Fitting a minibinder to the beta sheet of NapD

The chaperone NapD from Alphaproteobacteria offers a binder a surface made mostly of beta strands. Valines and an isoleucine form a nonpolar patch, accompanied by a tyrosine, a histidine, a lysine and several acidic side chains. A helical minibinder of 63 residues covers this surface.

Target sequence: MNSSVHIASLVVQCRPEKLGQVQTAIAAEPGTEIHAADPAGKLVVVVETATEGAITDLSFRLGHTDGVLSCNLVYHAVDDGEAAPFQGSSA

Starting binder: RELYEILYDGPRRSVKFLGIAYMRLENGDEEYEEILDQLLDIIENSKDPEFRKAAKRIYEKFA

In silico complex, binder last:
């Protein structure tokens, strides 16, 4: 259902001297929150989006942001408000 | 071992937990062993197969 919310965590490594610029770029992205950042340039970003494709697009954009060395998806989950999205079909 | 299905499905907590766990393990955090134990608890007890799989992938990378 298109009313589902996709939630993902990304670990971003950037050059430490660009950390402020990278944080600003991330903050400009809709649905993002920075949950950790350290002086070595590592950040944990959580994003909520309407689609899975938006997560992939965000990861690509962050990976191509000036100062960013890598952007890795750690985990992606879907919140659709239903208790059992898999009615035993995968088990 | 808080059961997120008691309160709600908890996908936001799961996503946040694994993201932060990954970063802390990658950094060699002083709670490294405690984080690995938490991943094992997820692997053994979570009813969500995707959450178990993700926890197992991270555990195997850092254990």

All structures and outcomes here are computed, and none has been checked by experiment.

The binder's first helix makes most of the contacts, while its third helix meets NapD Tyr75. Target residues are always marked as NapD's; all others belong to the binder. Each variant is built from and compared with the parent sequence, the best design so far.

1. Q: Does Gly10Ser + Val15Ala + Gly19Ala compromise binding? A: Yes, predicted binding is weaker. In the first helix, Val15 nestles against NapD Ile7, Ala8, Ser9 and Tyr75. Alanine keeps only the tyrosine contact and a backbone hydrogen bond to NapD Ser9. Ala19 gains contact with NapD Val44 and Val74, but Phe51 loses its backbone hydrogen bond to NapD Tyr75. Position 10 stays off the interface. Thinner packing at 15 is a plausible cause.

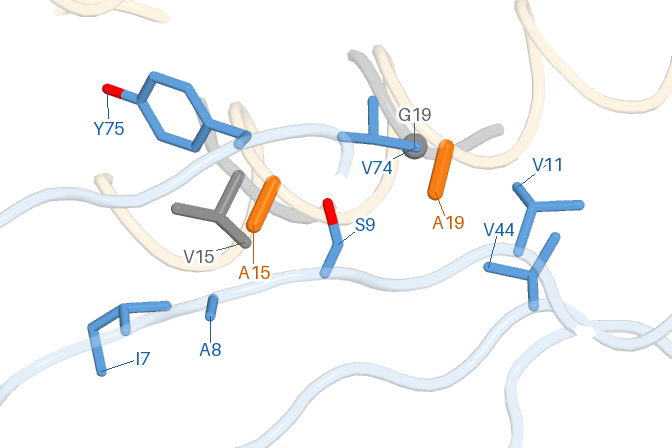
Val15Ala and Gly19Ala near NapD Ile7, Ser9, Val44 and Tyr75, with old side chains gray, new ones orange and target residues blue. Here and below, any dashes link polar atoms that lie close in one sampled model; a bond that most other predictions lack is treated as absent in the text.

2. Q: Could Leu18Gln + Met23Trp + Phe51Tyr cost the binder some of its grip? A: Yes, the predicted grip loosens greatly. In the parent sequence, Leu18 and Phe51 lie against NapD Tyr75, and Met23 against NapD Ala36, Lys42 and Val44. Tryptophan may be too bulky or glutamine too polar, but the variant cannot be placed reliably enough to tell.

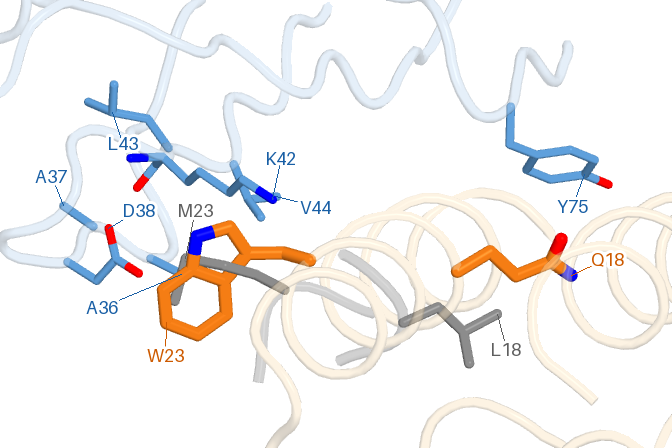
Met23Trp and Leu18Gln with NapD Ala36, Lys42, Val44 and Tyr75.

3. Q: Is Pro11Leu + Val15Phe + Ala54Val enhancing, neutral or detrimental for affinity? A: Strongly detrimental in the prediction, with no dependable bound structure. All three replacements enlarge interface residues: Pro11 touches NapD Ile7 and Asp79, Val15 sits against the strands, and Ala54 meets NapD Tyr75. Crowding is a reasonable guess.

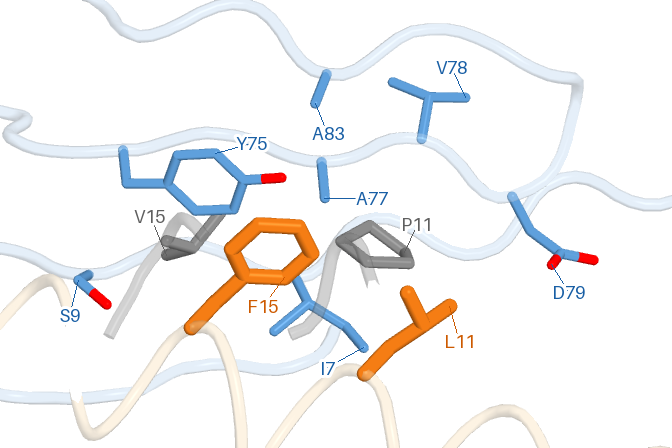
Val15Phe and Pro11Leu beside NapD Ile7, Ser9, Tyr75 and Asp79.

4. Q: Does Ser14Thr + Glu26Asp weaken binding? A: Yes, modelled binding is weaker. Residue 14 only grazes NapD Tyr75 in either form. The shorter Asp26 retains glutamate's salt bridge to NapD Lys42 and also rests against that lysine, so the contacts leave the loss unexplained.

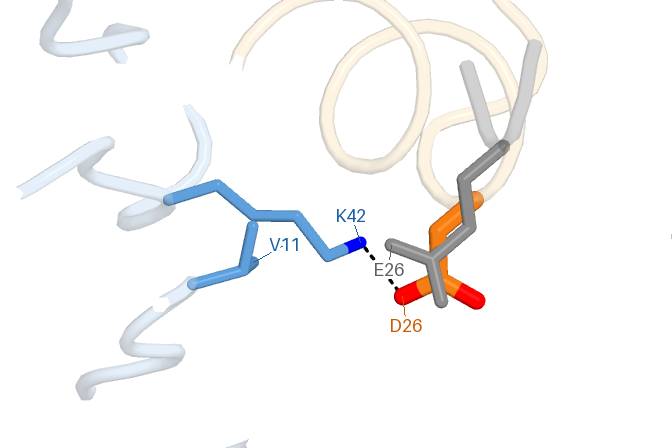
Glu26Asp with NapD Val11 and Lys42.

5. Q: Could Arg12Lys + Tyr22Phe + Met23Pro loosen the binder's hold? A: Yes, the expected hold is far weaker, and no trustworthy arrangement emerges. The replacements put at risk Arg12's salt bridges to NapD Glu48 and Asp79, Tyr22's contact with NapD Val74, and Met23's packing. Proline, lacking a backbone amide hydrogen, may also distort the first helix.

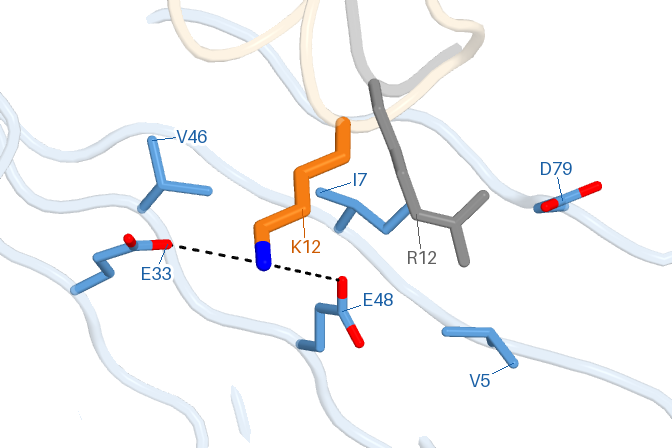
Arg12Lys among NapD Ile7, Glu33, Glu48 and Asp79.

6. Q: How should the effect of Leu18Gln + Tyr22Phe + Glu26Thr be classified? A: Strongly detrimental to computed affinity. Gln18 still meets NapD Tyr75, and Phe22 touches NapD Val11 as well as Val74. Thr26 trades the salt bridge with NapD Lys42 for hydrogen bonds. Phe51 and Ala54 lose NapD Tyr75 while Arg57 reaches it, suggesting a less favorable seating of the third helix.

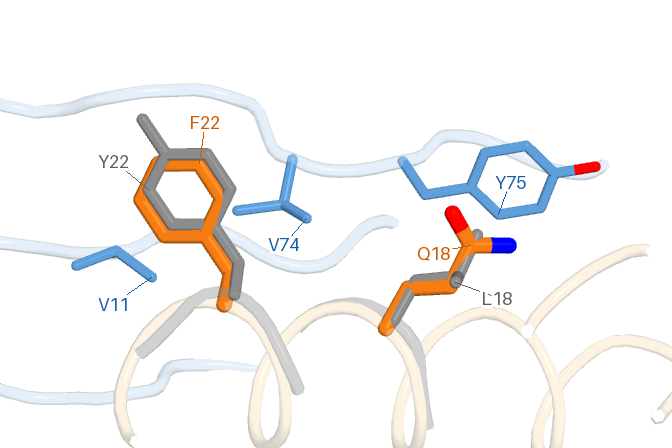
Tyr22Phe and Leu18Gln with NapD Val11, Val74 and Tyr75.

7. Q: Is binding compromised by Ser14Thr + Leu18Ile + Met23Ile? A: Yes, predicted binding falls sharply. Thr14 remains marginal and Ile18 keeps NapD Tyr75, but Ile23 loses NapD Ala36, and Phe51 no longer packs against the tyrosine. All three new side chains branch close to the backbone, which may suit this helix poorly.

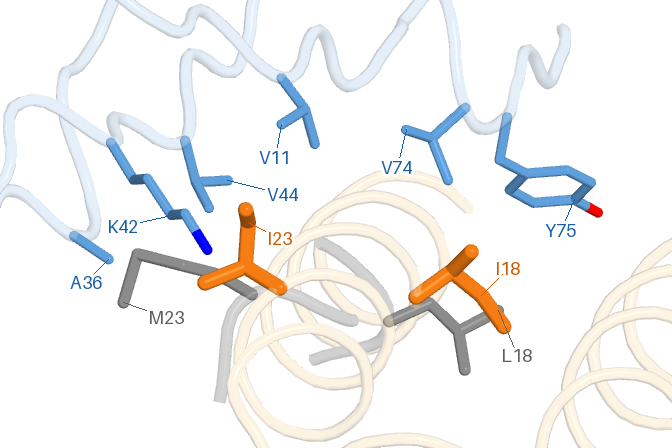
Met23Ile and Leu18Ile near NapD Ala36, Lys42, Val44 and Tyr75.

8. Q: Might Gly19Ala + Glu50Val cost the binder some grip? A: Yes, the modelled grip is much looser, and the binder's placement is uncertain. Gly19 skims NapD Ser9, Val11, Val44 and Val74, while Glu50 brushes NapD Tyr75. Space at 19 may be tight, but alanine is accommodated there in variant 1, so a clash alone is a doubtful explanation.

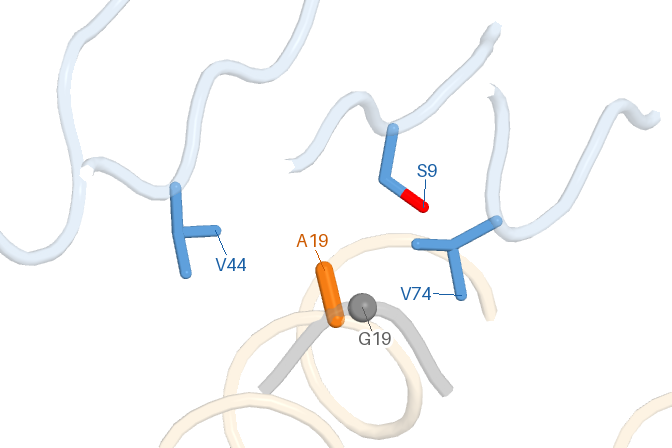
Gly19Ala with NapD Ser9, Val44 and Val74.

9. Q: Is Lys16Ile + Tyr22Val + Glu60Asp enhancing, neutral or detrimental? A: Enhancing for predicted affinity, and this becomes the parent sequence. Ile16 keeps NapD His35 and adds NapD Val46; Val22 keeps NapD Val74 and adds NapD Val11. Met23 also reaches NapD Asp38, while position 60 stays clear of the target. A better nonpolar match to the valine patch seems likely, though no replacement is tested alone.

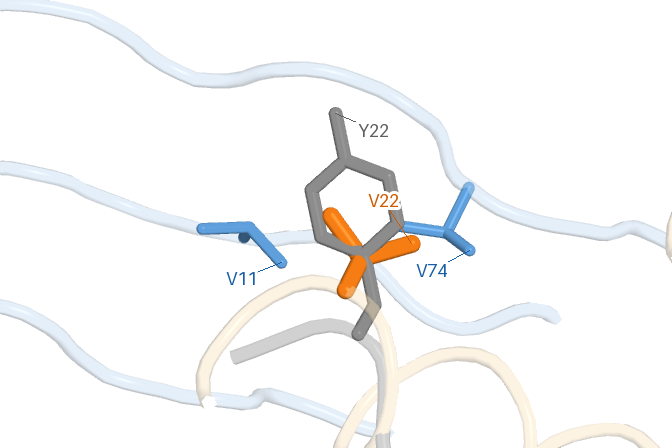
Tyr22Val beside NapD Val11 and Val74.

10. Q: Does Leu18Ile + Asp48Phe + Arg57Lys compromise binding? A: Yes, computed binding declines. Ile18 retains NapD Tyr75, but loop residue 48 loses its faint touch there, and Lys57 lacks arginine's hydrogen bond to the backbone of NapD Val74. Pro11 gains NapD Ile7, while Asn27 and Phe51 lose packing against NapD Lys42 and Tyr75, respectively. These losses may add up.

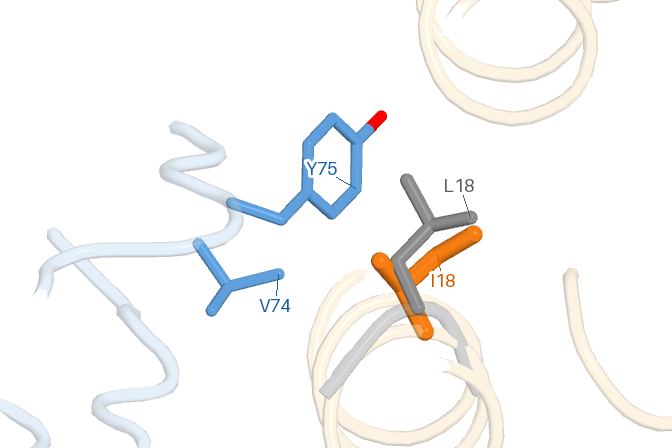
Leu18Ile with NapD Val74 and Tyr75.

11. Q: Could Pro11Ser + Arg13Lys + Glu26Arg loosen the grip? A: Yes, the predicted grip slackens. Ser11 still touches NapD Asp79, and position 13 makes no lasting contact. Reversing the charge at 26 removes the salt bridge to NapD Lys42, the likeliest cost, although Asn27 gains a hydrogen bond to that lysine. Met23 also loses NapD Asp38.

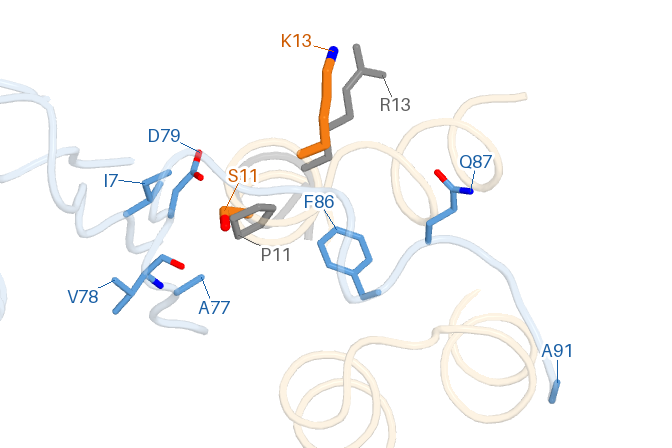
Pro11Ser and Arg13Lys with NapD Ile7, Ala77 and Asp79.

12. Q: What is the effect of Val15Ala + Ile20Phe + Val22Ile on affinity? A: Detrimental, as modelled. Ala15 again loses NapD Ile7 and Ala8, though it reaches NapD Val46. Phe20 exchanges NapD Val44 for NapD His35 and Ala36, and Ile22 keeps valine's partners. Contacts elsewhere shift both ways, with Phe51 again losing its backbone hydrogen bond. The echo of variant 1 suggests that alanine underfills position 15.

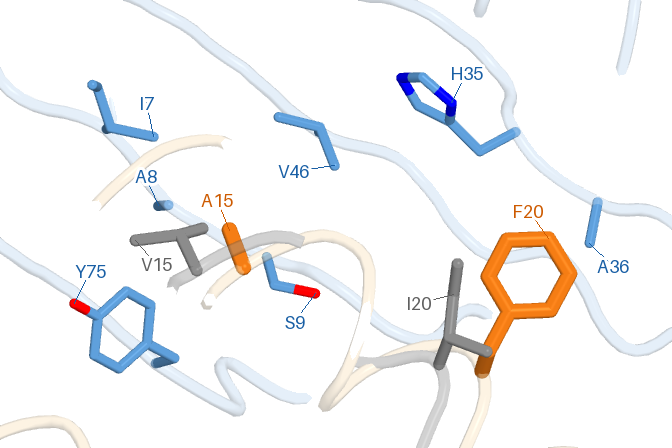
Val15Ala and Ile20Phe among NapD Ile7, Ala8, His35 and Ala36.

13. Q: Does Val22Tyr + Asn27Asp impair binding? A: Yes, binding is predicted to suffer. Tyr22 touches NapD Val11 and Val74, just as valine does. Asp27 forms a salt bridge with NapD Lys42, but puts a negative charge near NapD Asp38, where asparagine makes a hydrogen bond. Met23 loses that aspartate too. Repulsion may outweigh the new attraction.

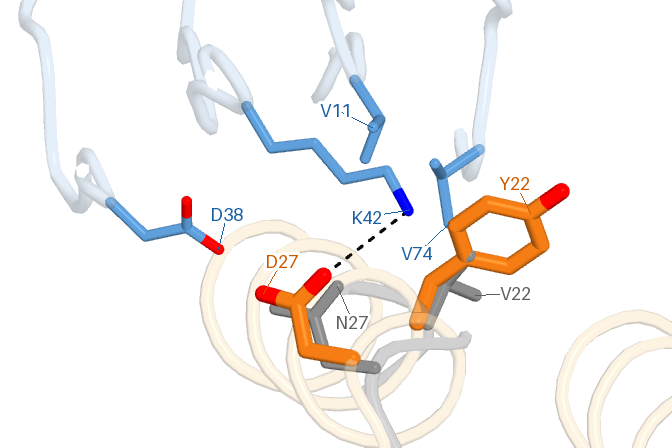
Asn27Asp and Val22Tyr with NapD Val11, Asp38, Lys42 and Val74.

14. Q: Could Pro11Leu + Arg13Asp + Phe51Gly cost the binder its hold? A: The computed hold weakens greatly. Leu11 adds NapD Ala77, and position 13 remains uninvolved. Gly51 keeps the backbone hydrogen bond to NapD Tyr75 but has no ring to lay against it. Asp48 gains a hydrogen bond to that tyrosine, while Asn27 loses packing with NapD Lys42. Missing aromatic contact and a more flexible helix could both contribute.

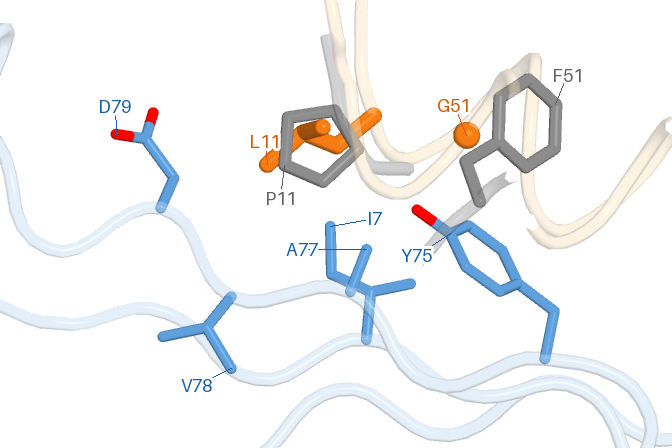
Pro11Leu and Phe51Gly near NapD Tyr75, Ala77 and Asp79.

15. Q: Is Pro11Lys + Ala21Ser + Lys61Arg enhancing, neutral or detrimental? A: Enhancing for expected affinity, making this the parent sequence. Residue 11 shifts its contact from NapD Asp79 to NapD Ala77, while positions 21 and 61 have no consistent target partner. Lysine may suit the acidic neighborhood, but it shows no salt bridge, so the cause remains uncertain.

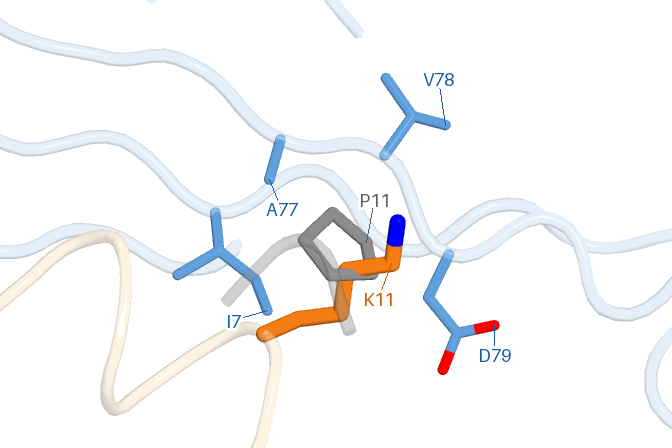
Pro11Lys with NapD Ile7, Ala77, Val78 and Asp79.

16. Q: Does Leu18Met + Met23His + Ala54Glu compromise binding? A: Yes, severely in the prediction. His23 retains NapD Lys42 and Val44 but loses NapD Ala36 and Asp38. Met18 and Glu54 both keep contact with NapD Tyr75. A rigid histidine ring may follow the surface less well than methionine, and a charge at 54 may be costly to bury.

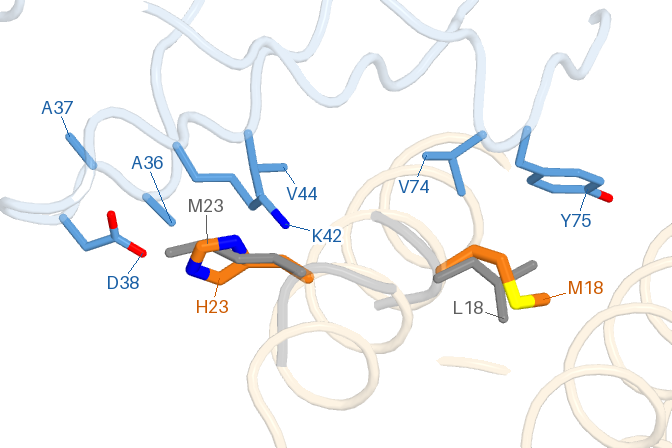
Met23His and Leu18Met among NapD Ala36, Asp38, Lys42, Val44 and Tyr75.

17. Q: Could Arg1Ser + Ile42Val cost the binder some grip? A: No, the predicted grip tightens, and both replacements are kept. Neither the binder's first residue nor position 42, in its second helix, holds a target contact before or after. Arg12 gains a hydrogen bond to NapD His35, and Asn27 loses packing against NapD Lys42. The benefit is presumably indirect.

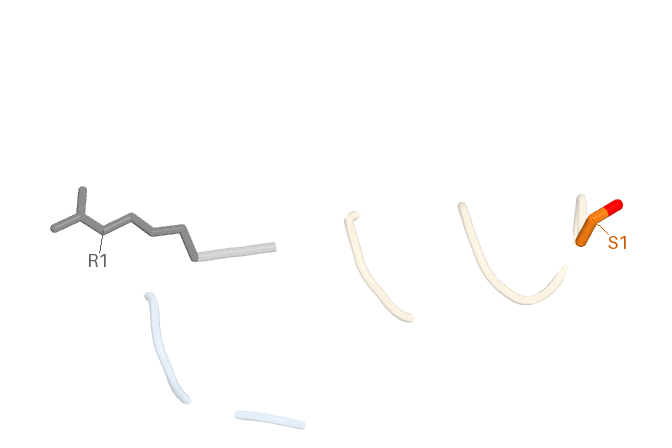
Arg1Ser, with the old binder overlaid on the new pose and no target residue close enough to draw.

Variant 17 is the best design overall, with a confidently modelled interface and far better predicted binding than the start. It carries Arg1Ser + Pro11Lys + Lys16Ile + Ala21Ser + Tyr22Val + Ile42Val + Glu60Asp + Lys61Arg.

Final binder: SELYEILYDGKRRSVIFLGISVMRLENGDEEYEEILDQLLDVIENSKDPEFRKAAKRIYDRFA

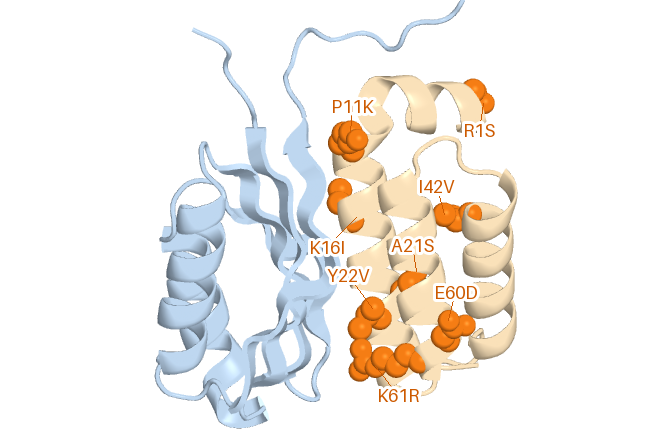
The final complex, with NapD pale blue, the binder pale orange and side chains that differ from the start as orange spheres.

What does NapD want from a binder? The predictions favor a helix that lays a nonpolar face along its strands. Val15 covers NapD Ile7, Ala8, Ser9 and Tyr75, Ile16 meets NapD His35, and Ile20 and Val22 cover NapD Val44, Val11 and Val74. Position 19 stays glycine, and the long, flexible Met23 spans NapD Ala36, Asp38, Lys42 and Val44. Around NapD Tyr75, the favored set is aliphatic Leu18, aromatic Phe51 and small Ala54.

At the ends of this face, the predictions favor polar partners. Arg12 pairs with NapD Glu33 and Glu48, Glu26 pairs with NapD Lys42, and neutral Asn27 hydrogen bonds to NapD Asp38 and Lys42. Lys11 rests against NapD Ala77 and Asp79.

The predictions disfavor variants that resize Val15, replace Leu18, Gly19, Met23, Glu26 or Phe51, or put an acid beside NapD Asp38. Since every variant combines replacements, these preferences are inferences from groups of changes rather than verdicts on single residues.